Interviewer: The site on this target, a DUF3168 domain-containing protein from Curtobacterium, combines an exposed strand edge, greasy side chains and a few charges. How does a minibinder satisfy all of them?

The target sequence is MSPRTERAQQIADLIDNAVRTDGLDGVLVTINGLEVPQGAPDGAVIILPPRLTFPTYHQTEATWELLVTAGPVDNHIVAWDRIDSIVAAIAPGLDVTVAEPASFAPNAGPPLSAYLLTYTDPE

The starting binder is SVDAAFDELYPIAQEGFREHGAERVFAAFQFEGHDLLFEFRADLSREENLAALERLVERARNQ

Backbone model:
Amino acid sequence: MSPRTERAQQIADLIDNAVRTDGLDGVLVTINGLEVPQGAPDGAVIILPPRLTFPTYHQTEATWELLVTAGPVDNHIVAWDRIDSIVAAIAPGLDVTVAEPASFAPNAGPPLSAYLLTYTDPE
Amino acid sequence: SVDAAFDELYPIAQEGFREHGAERVFAAFQFEGHDLLFEFRADLSREENLAALERLVERARNQ
């Protein structure tokens, strides 16, 4: 497992602990978006691969992103409520710099409401 | 093929652009034994999104 994949899994474990501590049952936290069930009825957090930049010959910088998504497909207010709850649970442990609306399509399924969060690698 | 995967996924992305007002639609899919996540962008043409998918798949093949 590459160091960045290993770090992504560590971040996922951190986030998983945060949602469970907040009592959000059934939220799936994963580095593999294919694990997200159709309709994502309890919500999901998907840790994305980091964007890398090389500001100097000897330095690598990573920009981390994740998706917070939830169903139902056809009721965006219910979906936003669940997404907001998940974001509230995970944001205190992250240094979120940007949150923007997006969409996530599980494997061959209809697209869901999502938020894309940009954050600094938590310790 | 990449073209066949794109033809399946792009209408789903267009639904996300339309129904959710999203500028960025992330689609999870399996391709040639790889589990992939691709970002469709509303500000790109169909051809530009296809070229981006081709690059993702090529990176996956070279790992």

Designer: It lays its first strand along the target's, pairing backbone with Ser103 and Ala105. Binder Phe26 rests on target leucines, binder Arg24 reaches target glutamates, and the first helix meets the loop around target Pro111. These structures and all the binding effects are computed, not measured, and may be mistaken.

Interviewer: Take alanine 27 to isoleucine and glutamine 30 to proline, both in the binder's first strand.

Designer: That variant is a better predicted binder and becomes the working design. Ala27 only grazes target Ala105, while Ile27 packs against Ala105 and Ala108. Pro30 settles onto target Leu34, which the glutamine hardly reaches. Both plausibly bury more nonpolar surface, though their shares can't be separated.

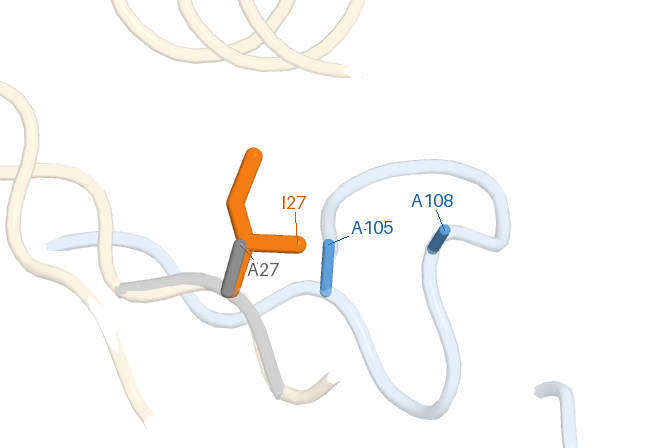
Alanine 27 to isoleucine beside target Ala105 and Ala108, with the old side chain gray, the new one orange and target residues blue. Only one of the repeated predictions is pictured each time, with dashes for its possible hydrogen bonds; the text follows the consensus of the predictions, so the two can differ.

Interviewer: What about arginine 24 to valine with isoleucine 27 to leucine?

Designer: Predicted affinity falls sharply. Arg24 forms salt bridges with target Glu65 and Glu100 and leans on Leu116. Valine keeps the backbone pairing and touches target Ala102, but has no charge to offer the acids. Leu27, branched farther from the backbone, loses target Ala108. Either loss could matter.

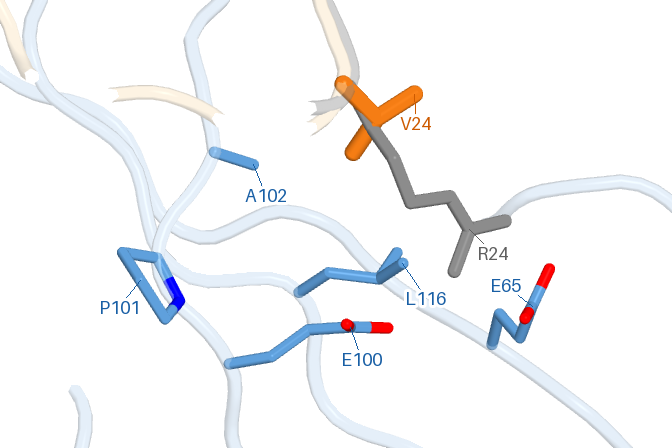
Arginine 24 to valine, with target Glu65, Glu100, Ala102 and Leu116.

Interviewer: And leucine 9 to alanine with glutamate 15 to glutamine, in the first helix?

Designer: The variant ranks worse. Gln15 lies against target Pro111 just as the glutamate does, and Ala9 gives up only a faint touch on target Ala108. Shrinking the leucine may loosen the binder's own packing, but the contacts don't settle it.

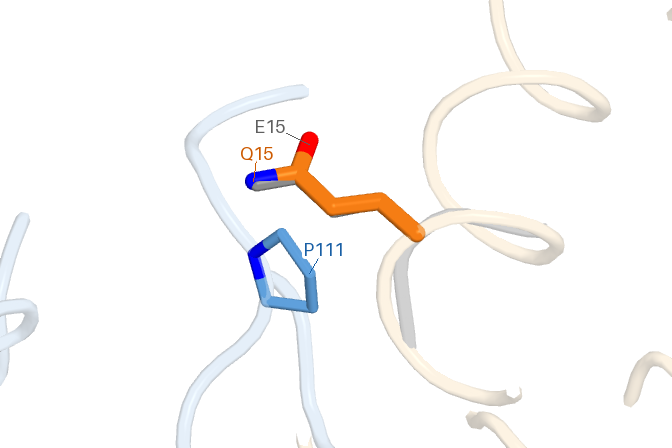
Glutamate 15 to glutamine beside target Pro111.

Interviewer: How about isoleucine 12 to valine and phenylalanine 26 to leucine?

Designer: Computed binding is about level, so the working design stays. Val12 keeps target Ala108 but lets go of Pro111. Leu26 keeps target Leu67 and Leu116 but no longer reaches Leu48. Somewhat smaller hydrophobic side chains apparently suffice at both positions.

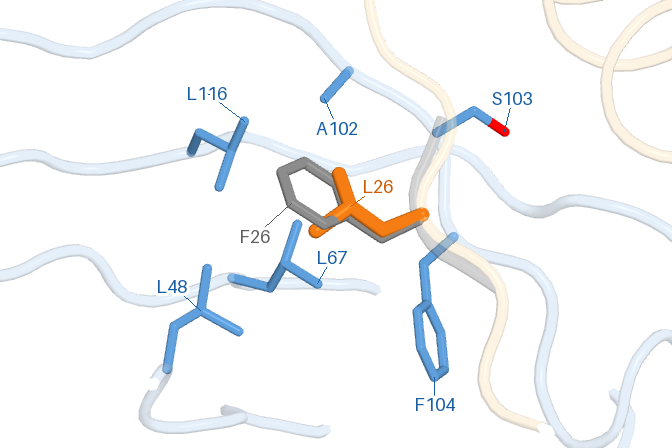
Phenylalanine 26 to leucine among target Leu48, Leu67 and Leu116.

Interviewer: What comes of glutamate 8 to phenylalanine with alanine 22 to glycine?

Designer: It ranks much the same and isn't kept. Phe8 rests on target Ala108, which the glutamate only skims. In the binder's loop, Gly22 gives up the alanine's packing on target Ala102 and Ser103 and merely brushes Pro101. A gain may offset a loss, or both may be minor.

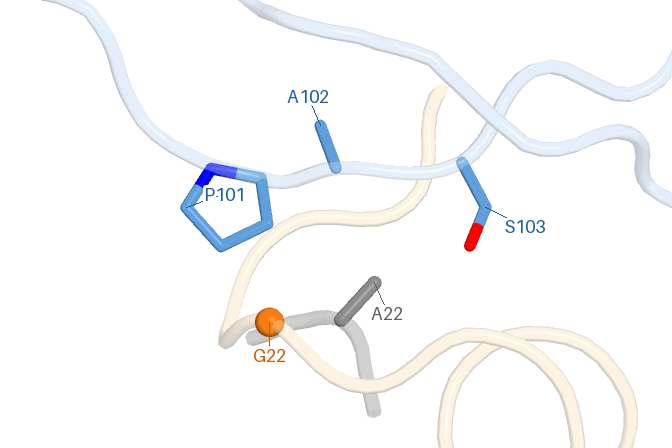
Alanine 22 to glycine near target Pro101, Ala102 and Ser103.

Interviewer: Consider isoleucine 12 to alanine and arginine 24 to tyrosine.

Designer: This is a poorer predicted binder. Ala12 is too short to sit firmly on target Ala108 and Pro111. Tyr24 retains the backbone bond to target Ser103, but the salt bridges and the Leu116 contact disappear, suggesting that bulk can't replace charge. Binder His20 gains a hydrogen bond to target His76, evidently without making up the difference.

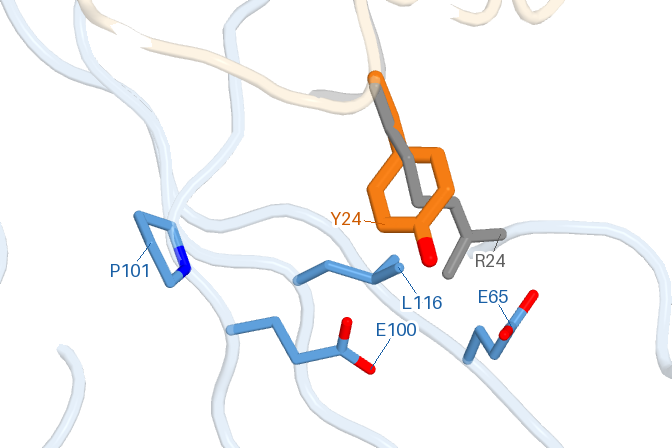
Arginine 24 to tyrosine, with target Glu65, Glu100 and Leu116.

Interviewer: What happens with isoleucine 27 to methionine and alanine 28 to glutamine?

Designer: Computed binding drops a long way. Met27 loses target Ala108. Ala28 nestles against target Gly33, Leu34 and Phe104 while its backbone bonds to Ala105, Asn107 and Ala108. Glutamine adds hydrogen bonds to target Asn32 and Gly33, but of those backbone partners only Asn107 remains. Binder Pro30 and Asp35 lose contacts too, as though the longer side chain pries the surfaces apart.

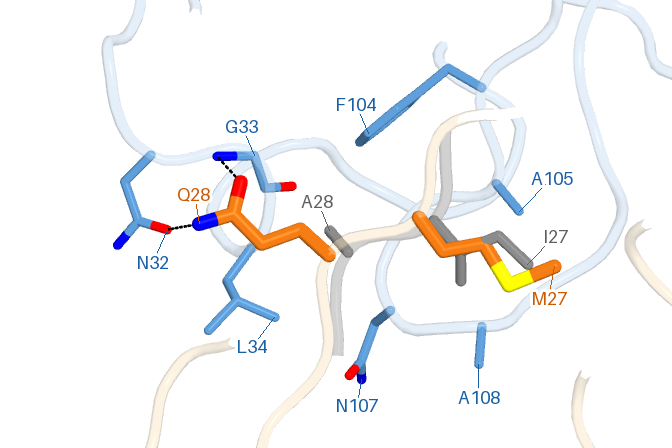
Alanine 28 to glutamine and isoleucine 27 to methionine, with target Asn32, Gly33, Leu34, Phe104 and Ala108.

Interviewer: And arginine 24 to glycine with aspartate 35 to threonine?

Designer: That pair is predicted to weaken binding greatly. Gly24 offers nothing to the target's glutamates, and its flexibility may unsettle the strand. In the binder's second strand, Thr35 still touches target Leu34 but drops the aspartate's hydrogen bond to Asn32. Polar anchors vanish at both ends of the interface, so neither change takes the blame alone.

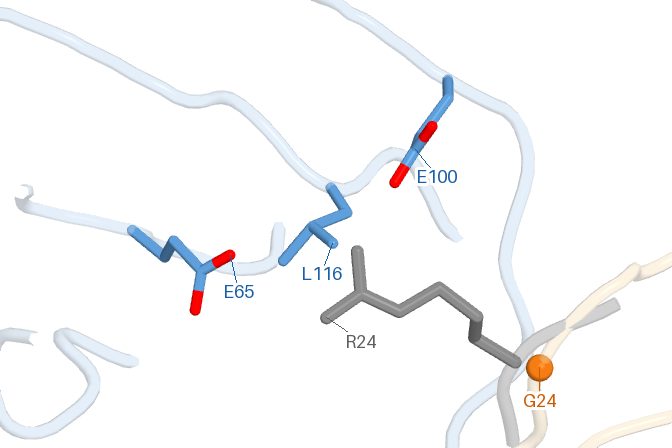
Arginine 24 to glycine, with target Glu65, Glu100 and Leu116.

Interviewer: What of glutamate 8 to arginine and asparagine 49 to histidine?

Designer: Predicted affinity rises, and both changes join the working design. Arg8 only brushes target Asn107 and Ala108, little more than the glutamate does, and position 49, in the second helix, has no lasting target contact either way. Positive charge might suit this acidic target, but the contacts don't explain the gain.

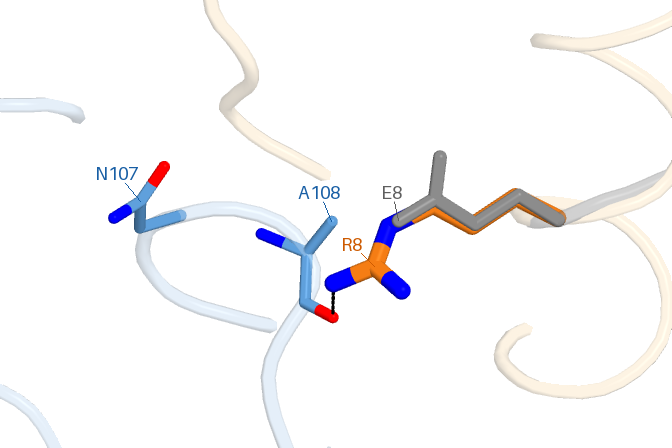
Glutamate 8 to arginine near target Asn107 and Ala108.

Interviewer: Now take arginine 8 to asparagine with alanine 28 to valine.

Designer: It ranks far worse. Asn8 loses the arginine's light touch on the target loop. Val28 keeps its backbone bonds and adds target Pro106, yet binder Pro30 comes off target Leu34 and binder Asp35 off target Asn32. I infer that extra bulk at 28 displaces the neighbours, although the change at 8 may contribute.

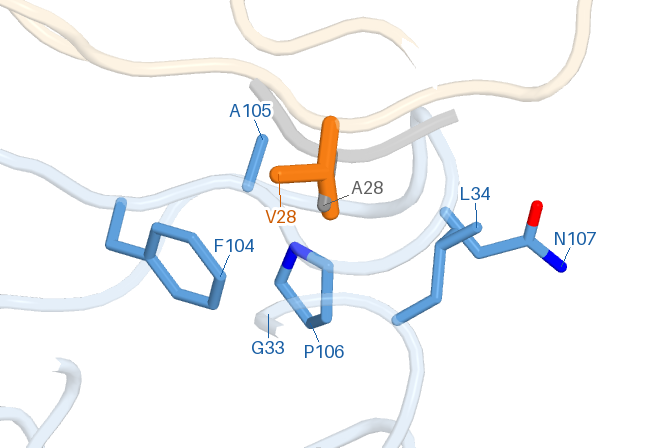
Alanine 28 to valine among target Gly33, Leu34, Phe104 and Pro106.

Interviewer: How do histidine 34 to phenylalanine and alanine 51 to glutamate fare?

Designer: Predicted affinity hardly moves, and neither is adopted. These binder positions, in the second strand and second helix, make no sustained target contact before or after, which fits their tolerance.

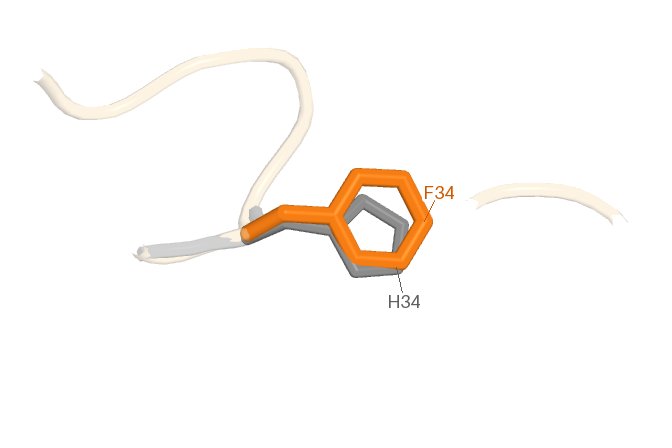
Histidine 34 to phenylalanine, with no target residue close enough to draw.

Interviewer: What about glutamate 15 to glutamine with leucine 36 to phenylalanine?

Designer: The ranking is essentially unchanged, as is the working design. Gln15 preserves the packing on target Pro111. Phe36, in the second strand, loses only the leucine's glancing contact with target Leu34, so little seems at stake.

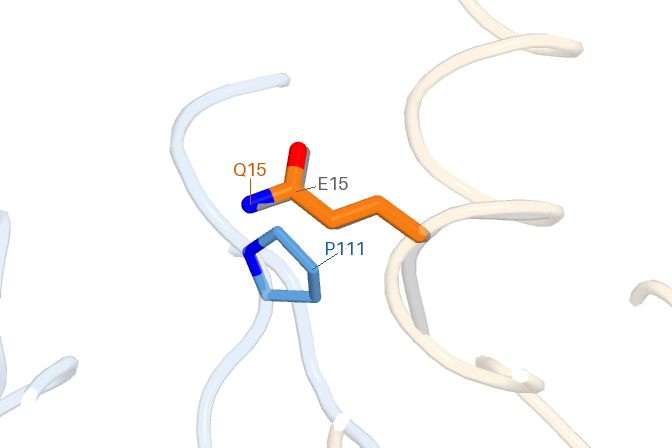
Glutamate 15 to glutamine against target Pro111.

Interviewer: And alanine 22 to glutamine with phenylalanine 29 to leucine?

Designer: That is a much poorer predicted binder. Gln22 hydrogen-bonds to the backbone of target Ala102 but trades packing on Ser103 for Pro101, and binder His20 stops packing on target Ser103 and Ser113. Leu29 loses a marginal touch on target Ala108. The glutamine may crowd the loop, or the ring at 29 may support the binder's fold.

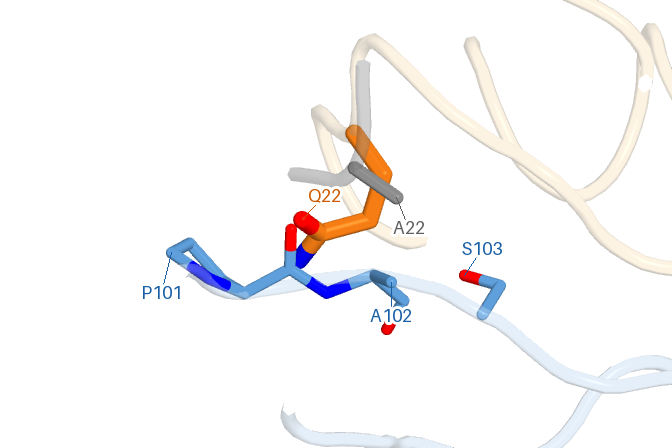
Alanine 22 to glutamine beside target Pro101, Ala102 and Ser103.

Interviewer: Suppose glutamate 15 to glutamine comes with alanine 51 to glutamate.

Designer: Computed binding holds steady, and nothing is carried forward. Gln15 still meets target Pro111, and Glu51 stays clear of the target. With Gln15 tolerated in two pairings, its earlier poor showing more likely reflects leucine 9 to alanine.

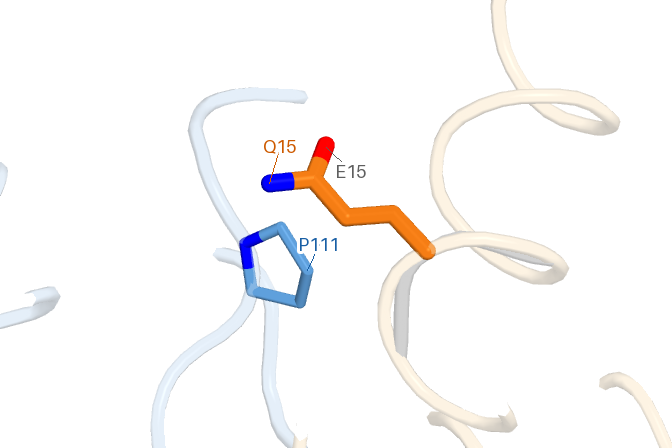
Glutamate 15 to glutamine, with target Pro111.

Interviewer: What does alanine 28 to glutamate do alongside phenylalanine 29 to valine?

Designer: Predicted affinity falls steeply. Glu28 keeps the backbone pairing and hydrogen-bonds to target Gly33, and Val29 now packs on target Ala108, but binder Asp35 parts from target Asn32. A charge squeezed beside target Leu34 and Phe104 probably pays for shedding water, and removing the ring at 29 may add to the cost.

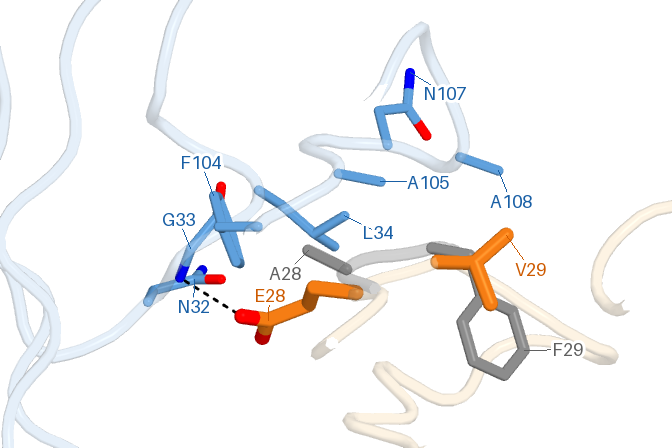
Alanine 28 to glutamate and phenylalanine 29 to valine, with target Asn32, Gly33, Leu34, Phe104 and Ala108.

Interviewer: Take alanine 5 to leucine and phenylalanine 17 to methionine, both in the first helix.

Designer: Computed binding goes up, making this the working design. Neither position holds a target contact before or after, and binder His20 and Asp35 even shed a little packing. Better packing within the binder is conceivable, but the interface offers no explanation.

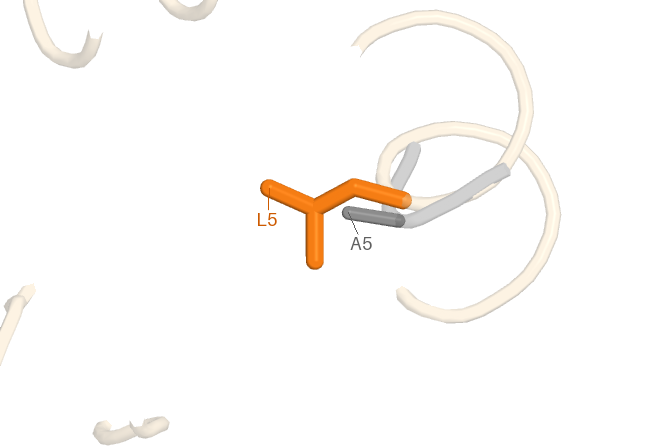
Alanine 5 to leucine, with no target residue near enough to show.

Interviewer: How about arginine 8 to isoleucine with phenylalanine 26 to alanine?

Designer: The variant ranks worse. Ile8 has no steady contact where the arginine skims the target loop. Ala26 keeps its backbone bonds but abandons target Leu48, Leu67 and Leu116. Since leucine is tolerated at 26, leaving that greasy patch uncovered is the likelier cause.

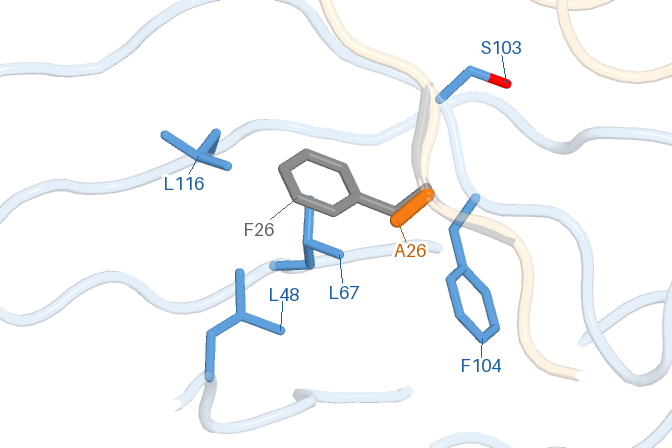
Phenylalanine 26 to alanine, with target Leu48, Leu67 and Leu116.

Interviewer: And alanine 28 to valine with leucine 37 to methionine?

Designer: Together they are predicted to weaken binding. Met37, in the second strand, packs on target Leu48, which the leucine only grazes. Val28 again reaches target Pro106, and again binder Pro30 loses target Leu34 and binder Asp35 its hydrogen bond to target Asn32. The repetition points to crowding at 28.

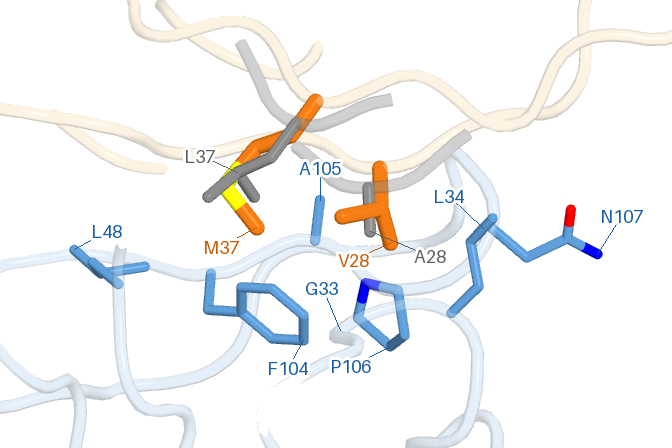
Alanine 28 to valine and leucine 37 to methionine, with target Leu34, Leu48, Phe104 and Pro106.

Interviewer: What about leucine 9 to valine with glutamate 15 to phenylalanine?

Designer: Computed binding goes down. Val9 skims target Ala108 and Phe15 sits on target Pro111, much like their predecessors, while binder His20 swaps its hydrogen bond to target Pro111 for ones to Ser103 and Leu112. The cause is unclear, though both variants that shrink Leu9 rank worse.

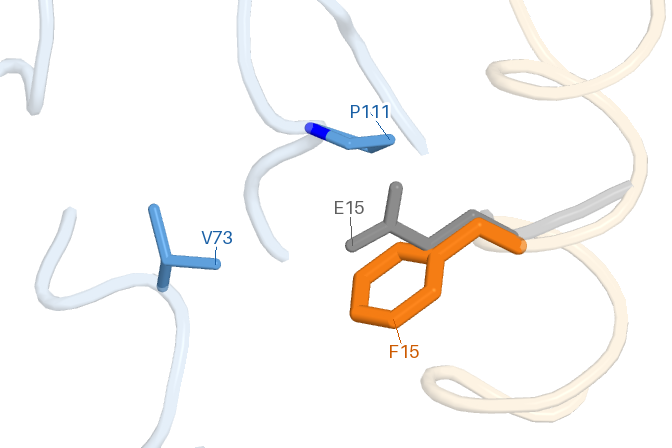
Glutamate 15 to phenylalanine near target Val73 and Pro111.

Interviewer: Which design comes out best overall?

Designer: The one carrying Leu5, Arg8, Met17, Ile27, Pro30 and His49. It is a far better predicted binder than the start, with a confidently modelled interface.

Its sequence is SVDALFDRLYPIAQEGMREHGAERVFIAFPFEGHDLLFEFRADLSREEHLAALERLVERARNQ

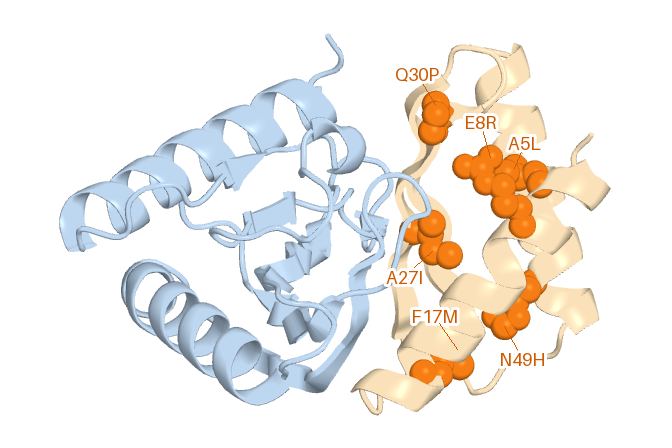
The final complex, with the target pale blue, the binder pale orange and side chains that differ from the start as orange spheres.

Interviewer: So what does this target want from a binder?

Designer: The predictions favor a strand that pairs with the target's backbone from Ser103 onward. Along that binder strand, they favor arginine at 24 for target Glu65 and Glu100, despite target Arg51 nearby; phenylalanine or leucine at 26 for the leucine patch; isoleucine at 27 for target Ala105 and Ala108; alanine at 28; and proline at 30 against target Leu34.

Around the strand, the favored binder has isoleucine or valine at 12, His20 bonding near target Pro111, a small residue at 22, and Asp35 bonding to target Asn32. Because the changes come in pairs, these preferences are inferences. The clearest things to avoid are enlarging Ala28, even for a new hydrogen bond, and removing the charge at 24. Cutting 26 back to alanine or shrinking Leu9 or Phe29 also looks risky.